# Designing a nanobody against a Stenotrophomonas immunity 8 family protein

The target is an immunity 8 family protein from an unclassified Stenotrophomonas.

Target sequence: MKAVLKGMTNDYFDLEEWEPEDPLDFSLDLLLRIGGSNSSGADNFDLVVCTPKWLARYSDAGMWGRGMLVINHYDADLIRSKVVEYIDACSGEDWMSTASRLSRVFLWEFEGYKQ

Starting nanobody, numbered sequentially along the chain: QVQLQESGGGLVMTGGSLRLSCAVSGRTLSIVAYAWFRQAPGKEREFVSGMKWDNGNSYSADSVKDRFTISRDKTKNTVYLQMNSLKPEDTAVYYCAAKVAPGPPSLRRSSSISYWGQGTQVTVSS

Here is the predicted structure of the unmutated complex.
């Protein structure tokens, strides 16, 4: 099957109209809607895009690195291309196997569920 | 360890206003966002408003977005919830909540929350 990005949004603002105040120091909370190209459905996945300067303020006690895309500066095209690239690499035999692979980086809303 | 202590709850008339405060103490360096949740009797705890600590960007549940405003004072390590035009259906225990990275970034889910306060009662009478 082929997984595709069906939506990429943020709870705080319209991504089409937003840039960080400091492109070297930000975090961006993304909700990714991902599903099969031949399906109308999508699951929610969480991703935080952030910079090393932002991380330095929040990693003093140590931080697990899952669920993040780290970039040196804000670049909307790079963010989208990295997200799509990973989705393409995770496409597998069926949705459950694909979503399990996606969850290695993106935080899947159904992670840990048993059928 | 992080500690969250709410204050400012109480009894208020319909149409009135109230400001809740959440005093934050302890090891707060990893906290990336704060939120307010509420729980009415017989209901599940629900999201009210959330805010990123670094820049103050915020969002609120549709039912309160034109009446409630979350804010903070970094020098006092305090988070606020300004509640205007209060209605009887706003009656609930209000909880301050904090999220540590990494984890699901959505503040809408209680499962994304790392630390909870003890809660403060808000009662809106007619």
């Amino acid at each position: 099957m082929k997984a595709v990005l069906k939506g990429m949004t943020n709870d705080y603002f319209d991504l089409e109209e937003w840039e960080p105040e400091d492109p070297l120091d930000f975090s961006l909370d993304l909700l990714l809607r991902i599903g099969g190209s031949n399906s109308s459905g999508a699951d929610n996945f969480d991703l935080v895009v952030c910079t090393p300067k932002w991380l330095a303020r929040y990693s003093d006690a140590g931080m697990w690195g899952r669920g993040m895309l780290v970039i040196n500066h804000y670049d909307a095209d790079l963010i989208r291309s990295k997200v799509v690239e990973y989705i393409d690499a995770c496409s597998g035999e069926d949705w459950m196997s694909t979503a399990s692979r996606l969850s290695r980086v993106f935080l899947w809303e159904f992670e840990g569920y048993k059928q | 360890q992080v500690q969250l202590q709410e204050s400012g709850g109480g009894l208020v008339m319909t149409g009135g206003s109230l400001r809740l405060s959440c005093a934050v103490s302890g090891r707060t360096l990893s906290i990336v966002a704060y939120a307010w949740f509420r729980q009415a009797p017989g209901k599940e705890r629900e999201f009210v408003s959330g805010m990123k600590w670094d820049n103050g960007n915020s969002y609120s549940a549709d039912s309160v977005k034109d009446r409630f405003t979350i804010s903070r004072d970094k020098t006092k390590n305090t988070v606020y919830l300004q509640m205007n035009s209060l209605k009887p259906e706003d009656t609930a225990v209000y909880y301050c909540a904090a999220k540590v990275a990494p984890g699901p970034p959505s503040l809408r889910r209680s499962s994304s929350i790392s630390y909870w306060g003890q809660g403060t009662q808000v009662t809106v009478s007619s």

Every structure and every effect on binding described here comes from computation, not from experiment.

## Design 1: V32W

Replacing the binder's Val32 with tryptophan (V32W) leaves predicted binding about the same. The mutation puts a large aromatic ring into CDR1, but neither the starting nanobody nor the mutant can be placed reliably on the target, so there are no trustworthy contacts to compare. The starting design remains the parent sequence, the one on which the next mutation is made.

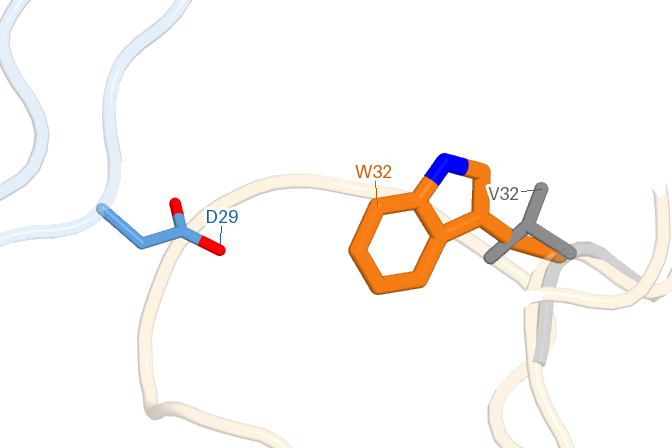
Close-up of V32W near target Asp29, with the old binder laid onto the new pose; the old side chain is gray, the new one orange and target residues blue. Each close-up shows one of several predicted models, with close polar atoms joined by dashes; a bond that most other predictions lack is treated as absent in the text.

## Design 2: G103D

With G103D in CDR3, the nanobody is predicted to bind worse. Aspartate adds a negative charge and restricts a backbone that glycine leaves flexible. Either could matter, but the binding mode is uncertain both before and after the mutation. Gly103 stays.

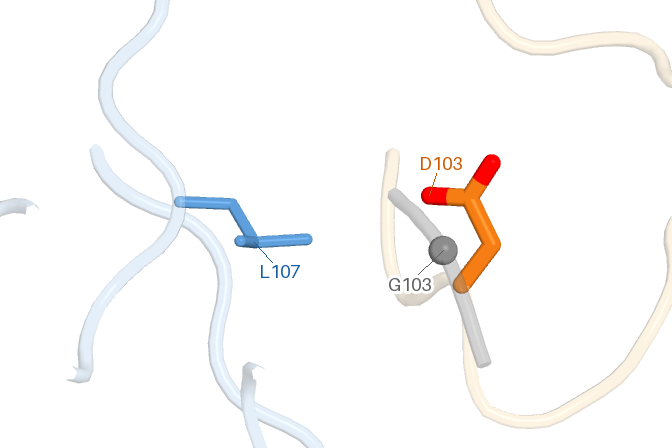
Close-up of G103D, with target Leu107.

## Design 3: D54W

The CDR2 mutation D54W is expected to give a weaker binder. A short acidic side chain becomes a bulky aromatic one, and the nanobody still finds no well-defined position on the target. Contacts cannot explain the loss, and the parent sequence keeps Asp54.

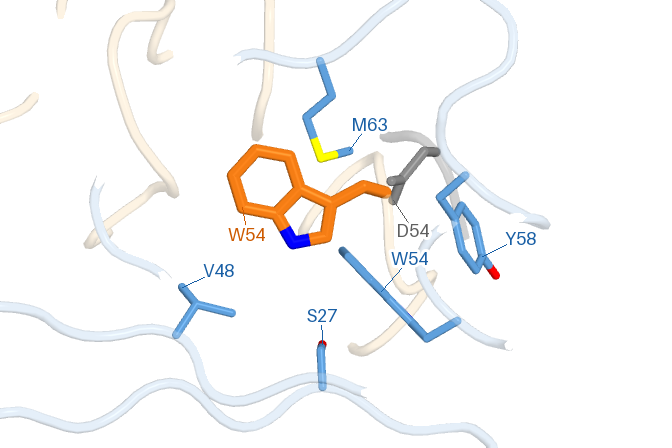
Close-up of D54W, with the old binder laid onto the new pose and target Ser27, Val48, Trp54, Tyr58 and Met63 drawn.

## Design 4: R109L

R109L, in CDR3, is also predicted to bind worse. Leucine removes a positive charge, which might be unhelpful against a target rich in acidic residues. That is only a guess, since neither version docks convincingly. Arg109 is retained.

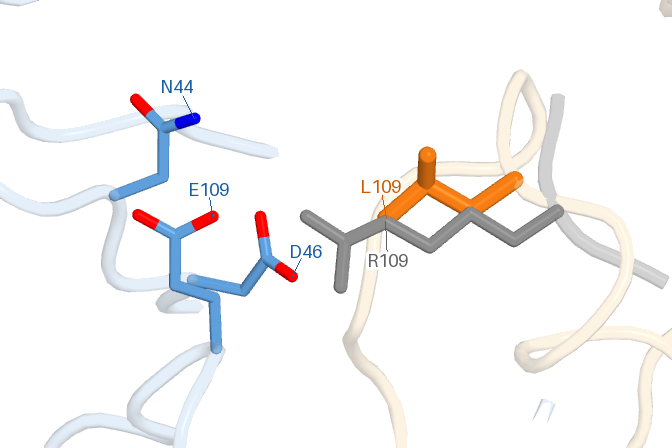
Close-up of R109L, with target Asn44, Asp46 and Glu109.

## Design 5: L29S

Changing Leu29 in CDR1 to serine (L29S) yields a design that is predicted to bind better. The complex now has a credible arrangement, in which the binder's Ser29 lightly brushes target Arg57 and Tyr58, both in a helix.

Such faint contact is unlikely to supply much binding energy. More plausibly, a small polar side chain suits this edge of the site, or lets CDR1 adopt a shape that leucine discourages. L29S enters the parent sequence.

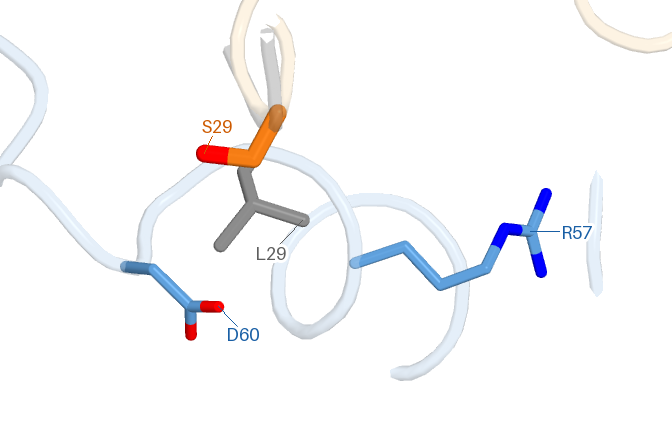
Close-up of L29S, with target Arg57 and Asp60.

## Design 6: G50A

G50A, in CDR2, makes for a weaker expected binder. The binder's Gly50 has no consistent contact with the target, and alanine only grazes target Tyr12. Meanwhile, the nearby binder residue Lys52 loses a salt bridge to target Asp29. Even one added methyl group may be enough to shift how CDR2 sits, so Gly50 is kept.

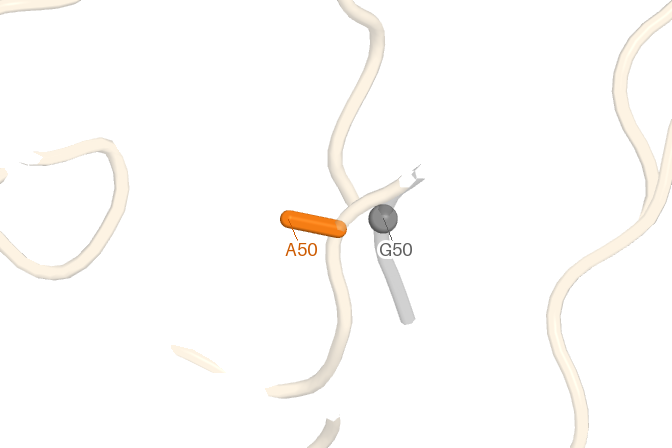
Close-up of G50A, with no target residue near enough to be drawn.

## Design 7: W53D

The design carrying W53D in CDR2 is expected to be a stronger binder. Despite its size, the binder's Trp53 makes only glancing contact with target Tyr58. Aspartate forms a hydrogen bond to that residue, a natural pairing given that a carboxylate readily accepts a hydrogen bond from a tyrosine hydroxyl.

The neighboring binder residue, Asp54, also changes partners. It gives up a salt bridge with target Arg57, gains a hydrogen bond to target Ser27 and settles against target Trp54. The benefit probably reflects this wider resettling of the loop as well as the new bond at position 53. The parent sequence now carries L29S and W53D.

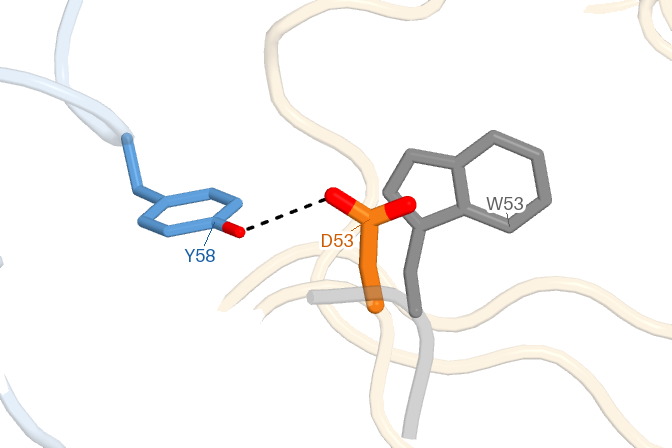
Close-up of W53D, with target Tyr58.

## Design 8: R108H

Predicted binding is worse after R108H in CDR3. The binder's Arg108 lies against target Asp11 and forms a salt bridge with it, whereas histidine hardly reaches that residue. Histidine is shorter and mostly uncharged at neutral pH, so the loss likely comes from giving up both reach and charge. Arg108 stays.

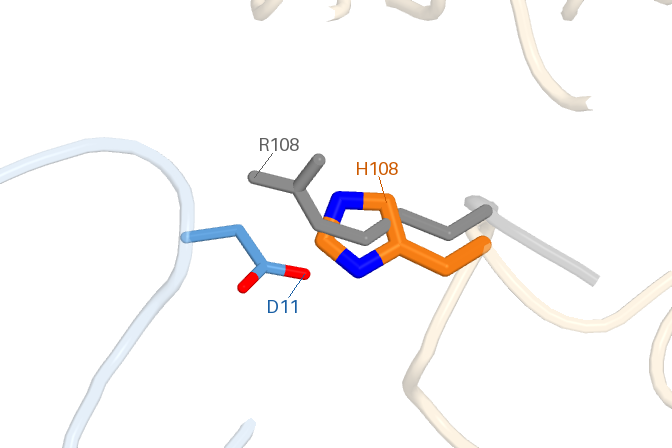
Close-up of R108H, with target Asp11.

## Design 9: S29V

S29V returns to CDR1 and is predicted to bind worse than the parent sequence. Serine and valine both skim target Arg57, Tyr58 and Asp60, so the contacts do not distinguish them. Serine has now outperformed both leucine and valine, which suggests that a small polar group suits these largely charged surroundings better than a branched hydrocarbon. Ser29 is retained.

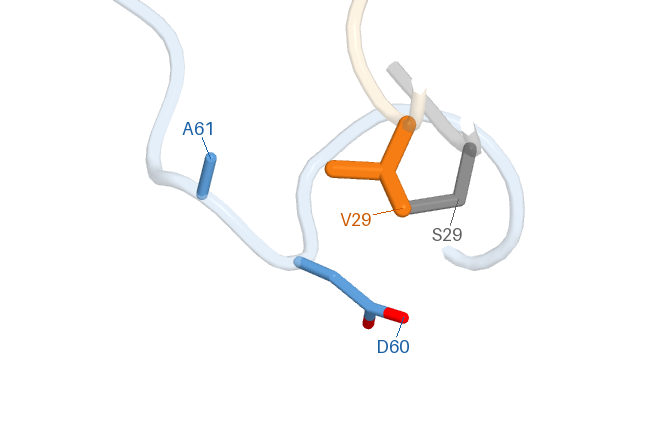
Close-up of S29V, with target Asp60 and Ala61.

## Design 10: Y59W

Swapping tyrosine for tryptophan in CDR2 (Y59W) gives what is expected to be a weaker binder. The binder's Tyr59 hydrogen-bonds to target Asp11 and rests against both Asp11 and Tyr12. Tryptophan keeps only the contact with Tyr12, and the binder's Asn57 loses its own packing against that ring.

The larger aromatic lacks tyrosine's hydroxyl and may also displace its neighbor. Tyr59 remains in the parent sequence.

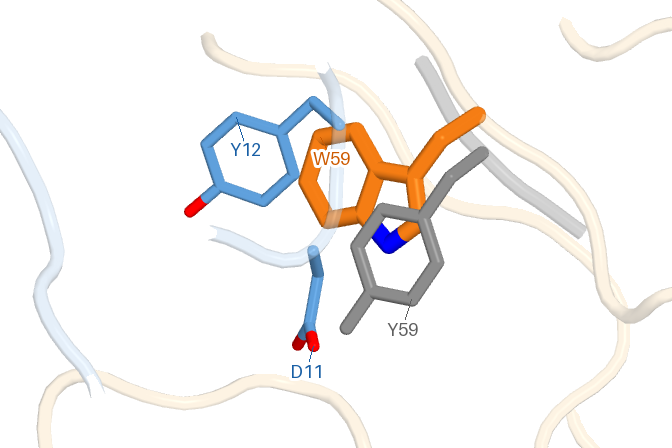
Close-up of Y59W, with target Asp11 and Tyr12.

## Design 11: K52N

With K52N in CDR2, the nanobody is predicted to bind far worse. In the parent sequence, Lys52 lies along target Tyr12 and hydrogen-bonds to both the side chain and the backbone of target Ser27, in a strand. With asparagine, the complex no longer has a dependable arrangement.

Asparagine can donate hydrogen bonds, but it is neutral and probably too short to pass the ring and reach the strand. Lys52 is kept.

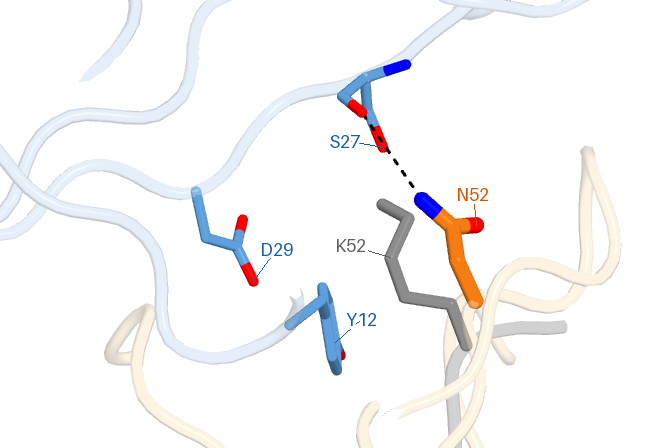
Close-up of K52N, with target Tyr12, Ser27 and Asp29.

## Design 12: L107M

The CDR3 mutation L107M is predicted to weaken binding. The binder's Leu107 is only just in contact with target Tyr12, while methionine lies more fully against it, and the binder's Pro105 gains contact with target Leu47. These additions do not explain the result, and they show that more contact need not mean a better design. The binder keeps Leu107.

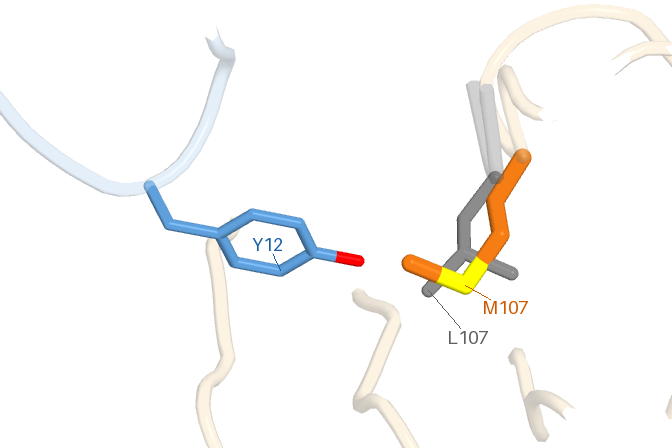
Close-up of L107M, with target Tyr12.

## Design 13: S106D

A weaker binder is expected from S106D in CDR3. The binder's Ser106 sits at the fringe of target Asp11, and aspartate brings a second negative charge close to that residue. Repulsion is the likely cost, particularly as Asp11 is also a partner of the binder's Tyr59 and Arg108. Neutral Ser106 stays.

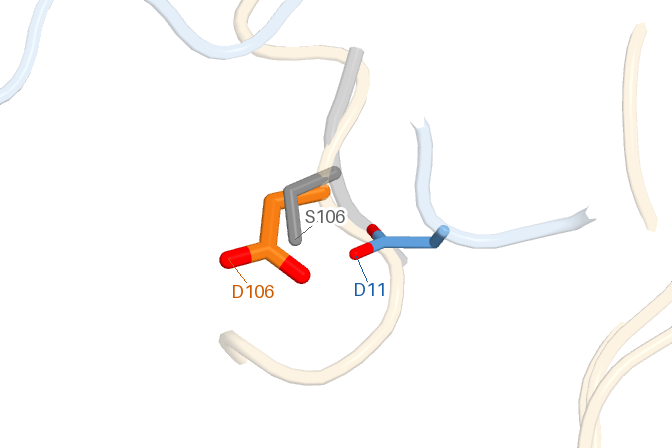
Close-up of S106D, with target Asp11.

## Design 14: D53L

D53L, in CDR2, is predicted to bind far worse. Leucine is similar in shape to aspartate but cannot make its side-chain hydrogen bond to target Tyr58, and the nanobody's placement becomes uncertain.

Tryptophan at this position did allow a defined complex without that bond, so the lost bond may not be the whole explanation. Still, both hydrophobic residues fare worse than aspartate, pointing to a preference for a small polar acceptor. Asp53 is retained.

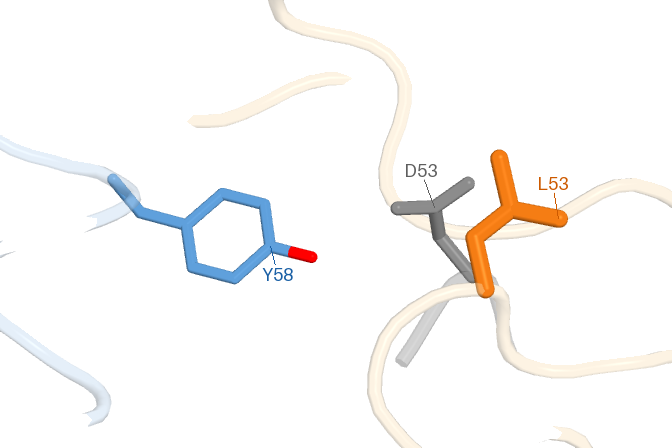
Close-up of D53L, with target Tyr58.

## Design 15: K52R

Although it preserves the positive charge, K52R in CDR2 is expected to give a far weaker binder. Arginine keeps lysine's packing against target Tyr12 and its hydrogen bonds to target Ser27, and even adds a salt bridge with target Asp29. However, the binder's Asp54 loses its hydrogen bond to Ser27 and its contact with target Trp54.

The broader guanidinium group may crowd Asp54 out of place. Together with K52N, this suggests that the position needs a side chain that is both long and slender. Lys52 stays.

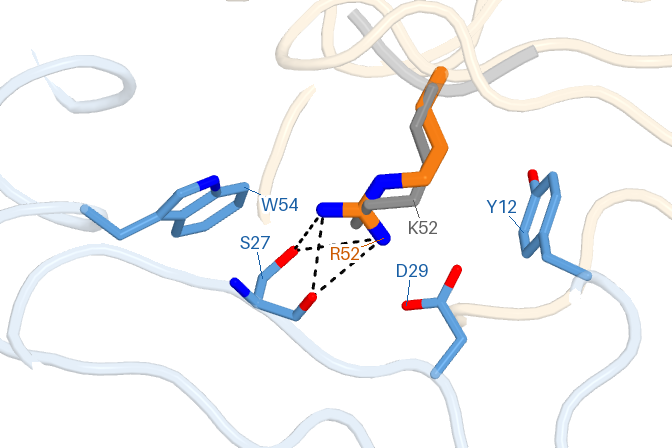
Close-up of K52R, with target Tyr12, Ser27, Asp29 and Trp54.

## Design 16: P102Y

Putting tyrosine in place of a CDR3 proline (P102Y) produces a design that is predicted to bind better. The binder's Pro102 sits against target Met63 and Trp64, whereas tyrosine packs against Trp64 alone. An aromatic ring may offer that tryptophan a broader surface, and removing proline may free the loop's backbone, though the contacts alone do not settle the reason. P102Y is carried forward.

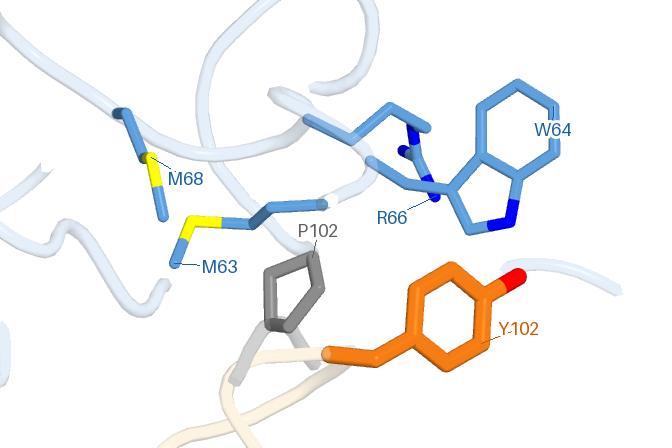
Close-up of P102Y, with target Met63, Trp64, Arg66 and Met68.

## The final design

The best design combines L29S, W53D and P102Y. It is predicted to bind far better than the starting nanobody, and its modelled interface is now well defined.

Final sequence: QVQLQESGGGLVMTGGSLRLSCAVSGRTSSIVAYAWFRQAPGKEREFVSGMKDDNGNSYSADSVKDRFTISRDKTKNTVYLQMNSLKPEDTAVYYCAAKVAYGPPSLRRSSSISYWGQGTQVTVSS

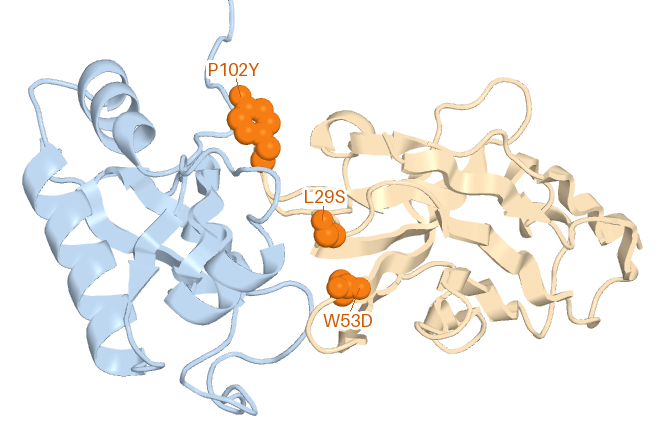
The whole final complex, with the target pale blue, the binder pale orange and side chains that differ from the start shown as orange spheres.

## What this target wants from a binder

The predictions favor a closely fitted polar network in CDR2. Binder position 52 calls for lysine, which runs along target Tyr12 and hydrogen-bonds to target Ser27. At position 53, aspartate supplies a hydrogen bond to target Tyr58. The binder's Asp54 hydrogen-bonds to target Ser27 and Trp54, nestles against Trp54 and Tyr58, and makes a backbone hydrogen bond with Tyr58.

Around target Asp11 and Tyr12, the favored binder residues are a long, positively charged Arg108 for the salt bridge, Tyr59 against both target residues, and a neutral Ser106. The binder's Asn57 adds contact with Tyr12.

Nonpolar and aromatic side chains complete the modelled interface. The binder's Tyr102 meets target Trp64, and its Val32 lies against target Trp54 and Tyr58. Binder Ala101 contacts target Met63, and binder Pro105 covers target Asp29, Asp46 and Val48, though no alternatives were tried at those two positions. At binder position 29, small polar serine is preferred.

The predictions argue against negative charge beside target Asp11, hydrophobic side chains at binder positions 29 and 53, and extra bulk at 50, 54 and 59. Above all, they favor leaving Lys52 and Asp53 in place, since even the conservative exchange of lysine for arginine carries a large predicted cost.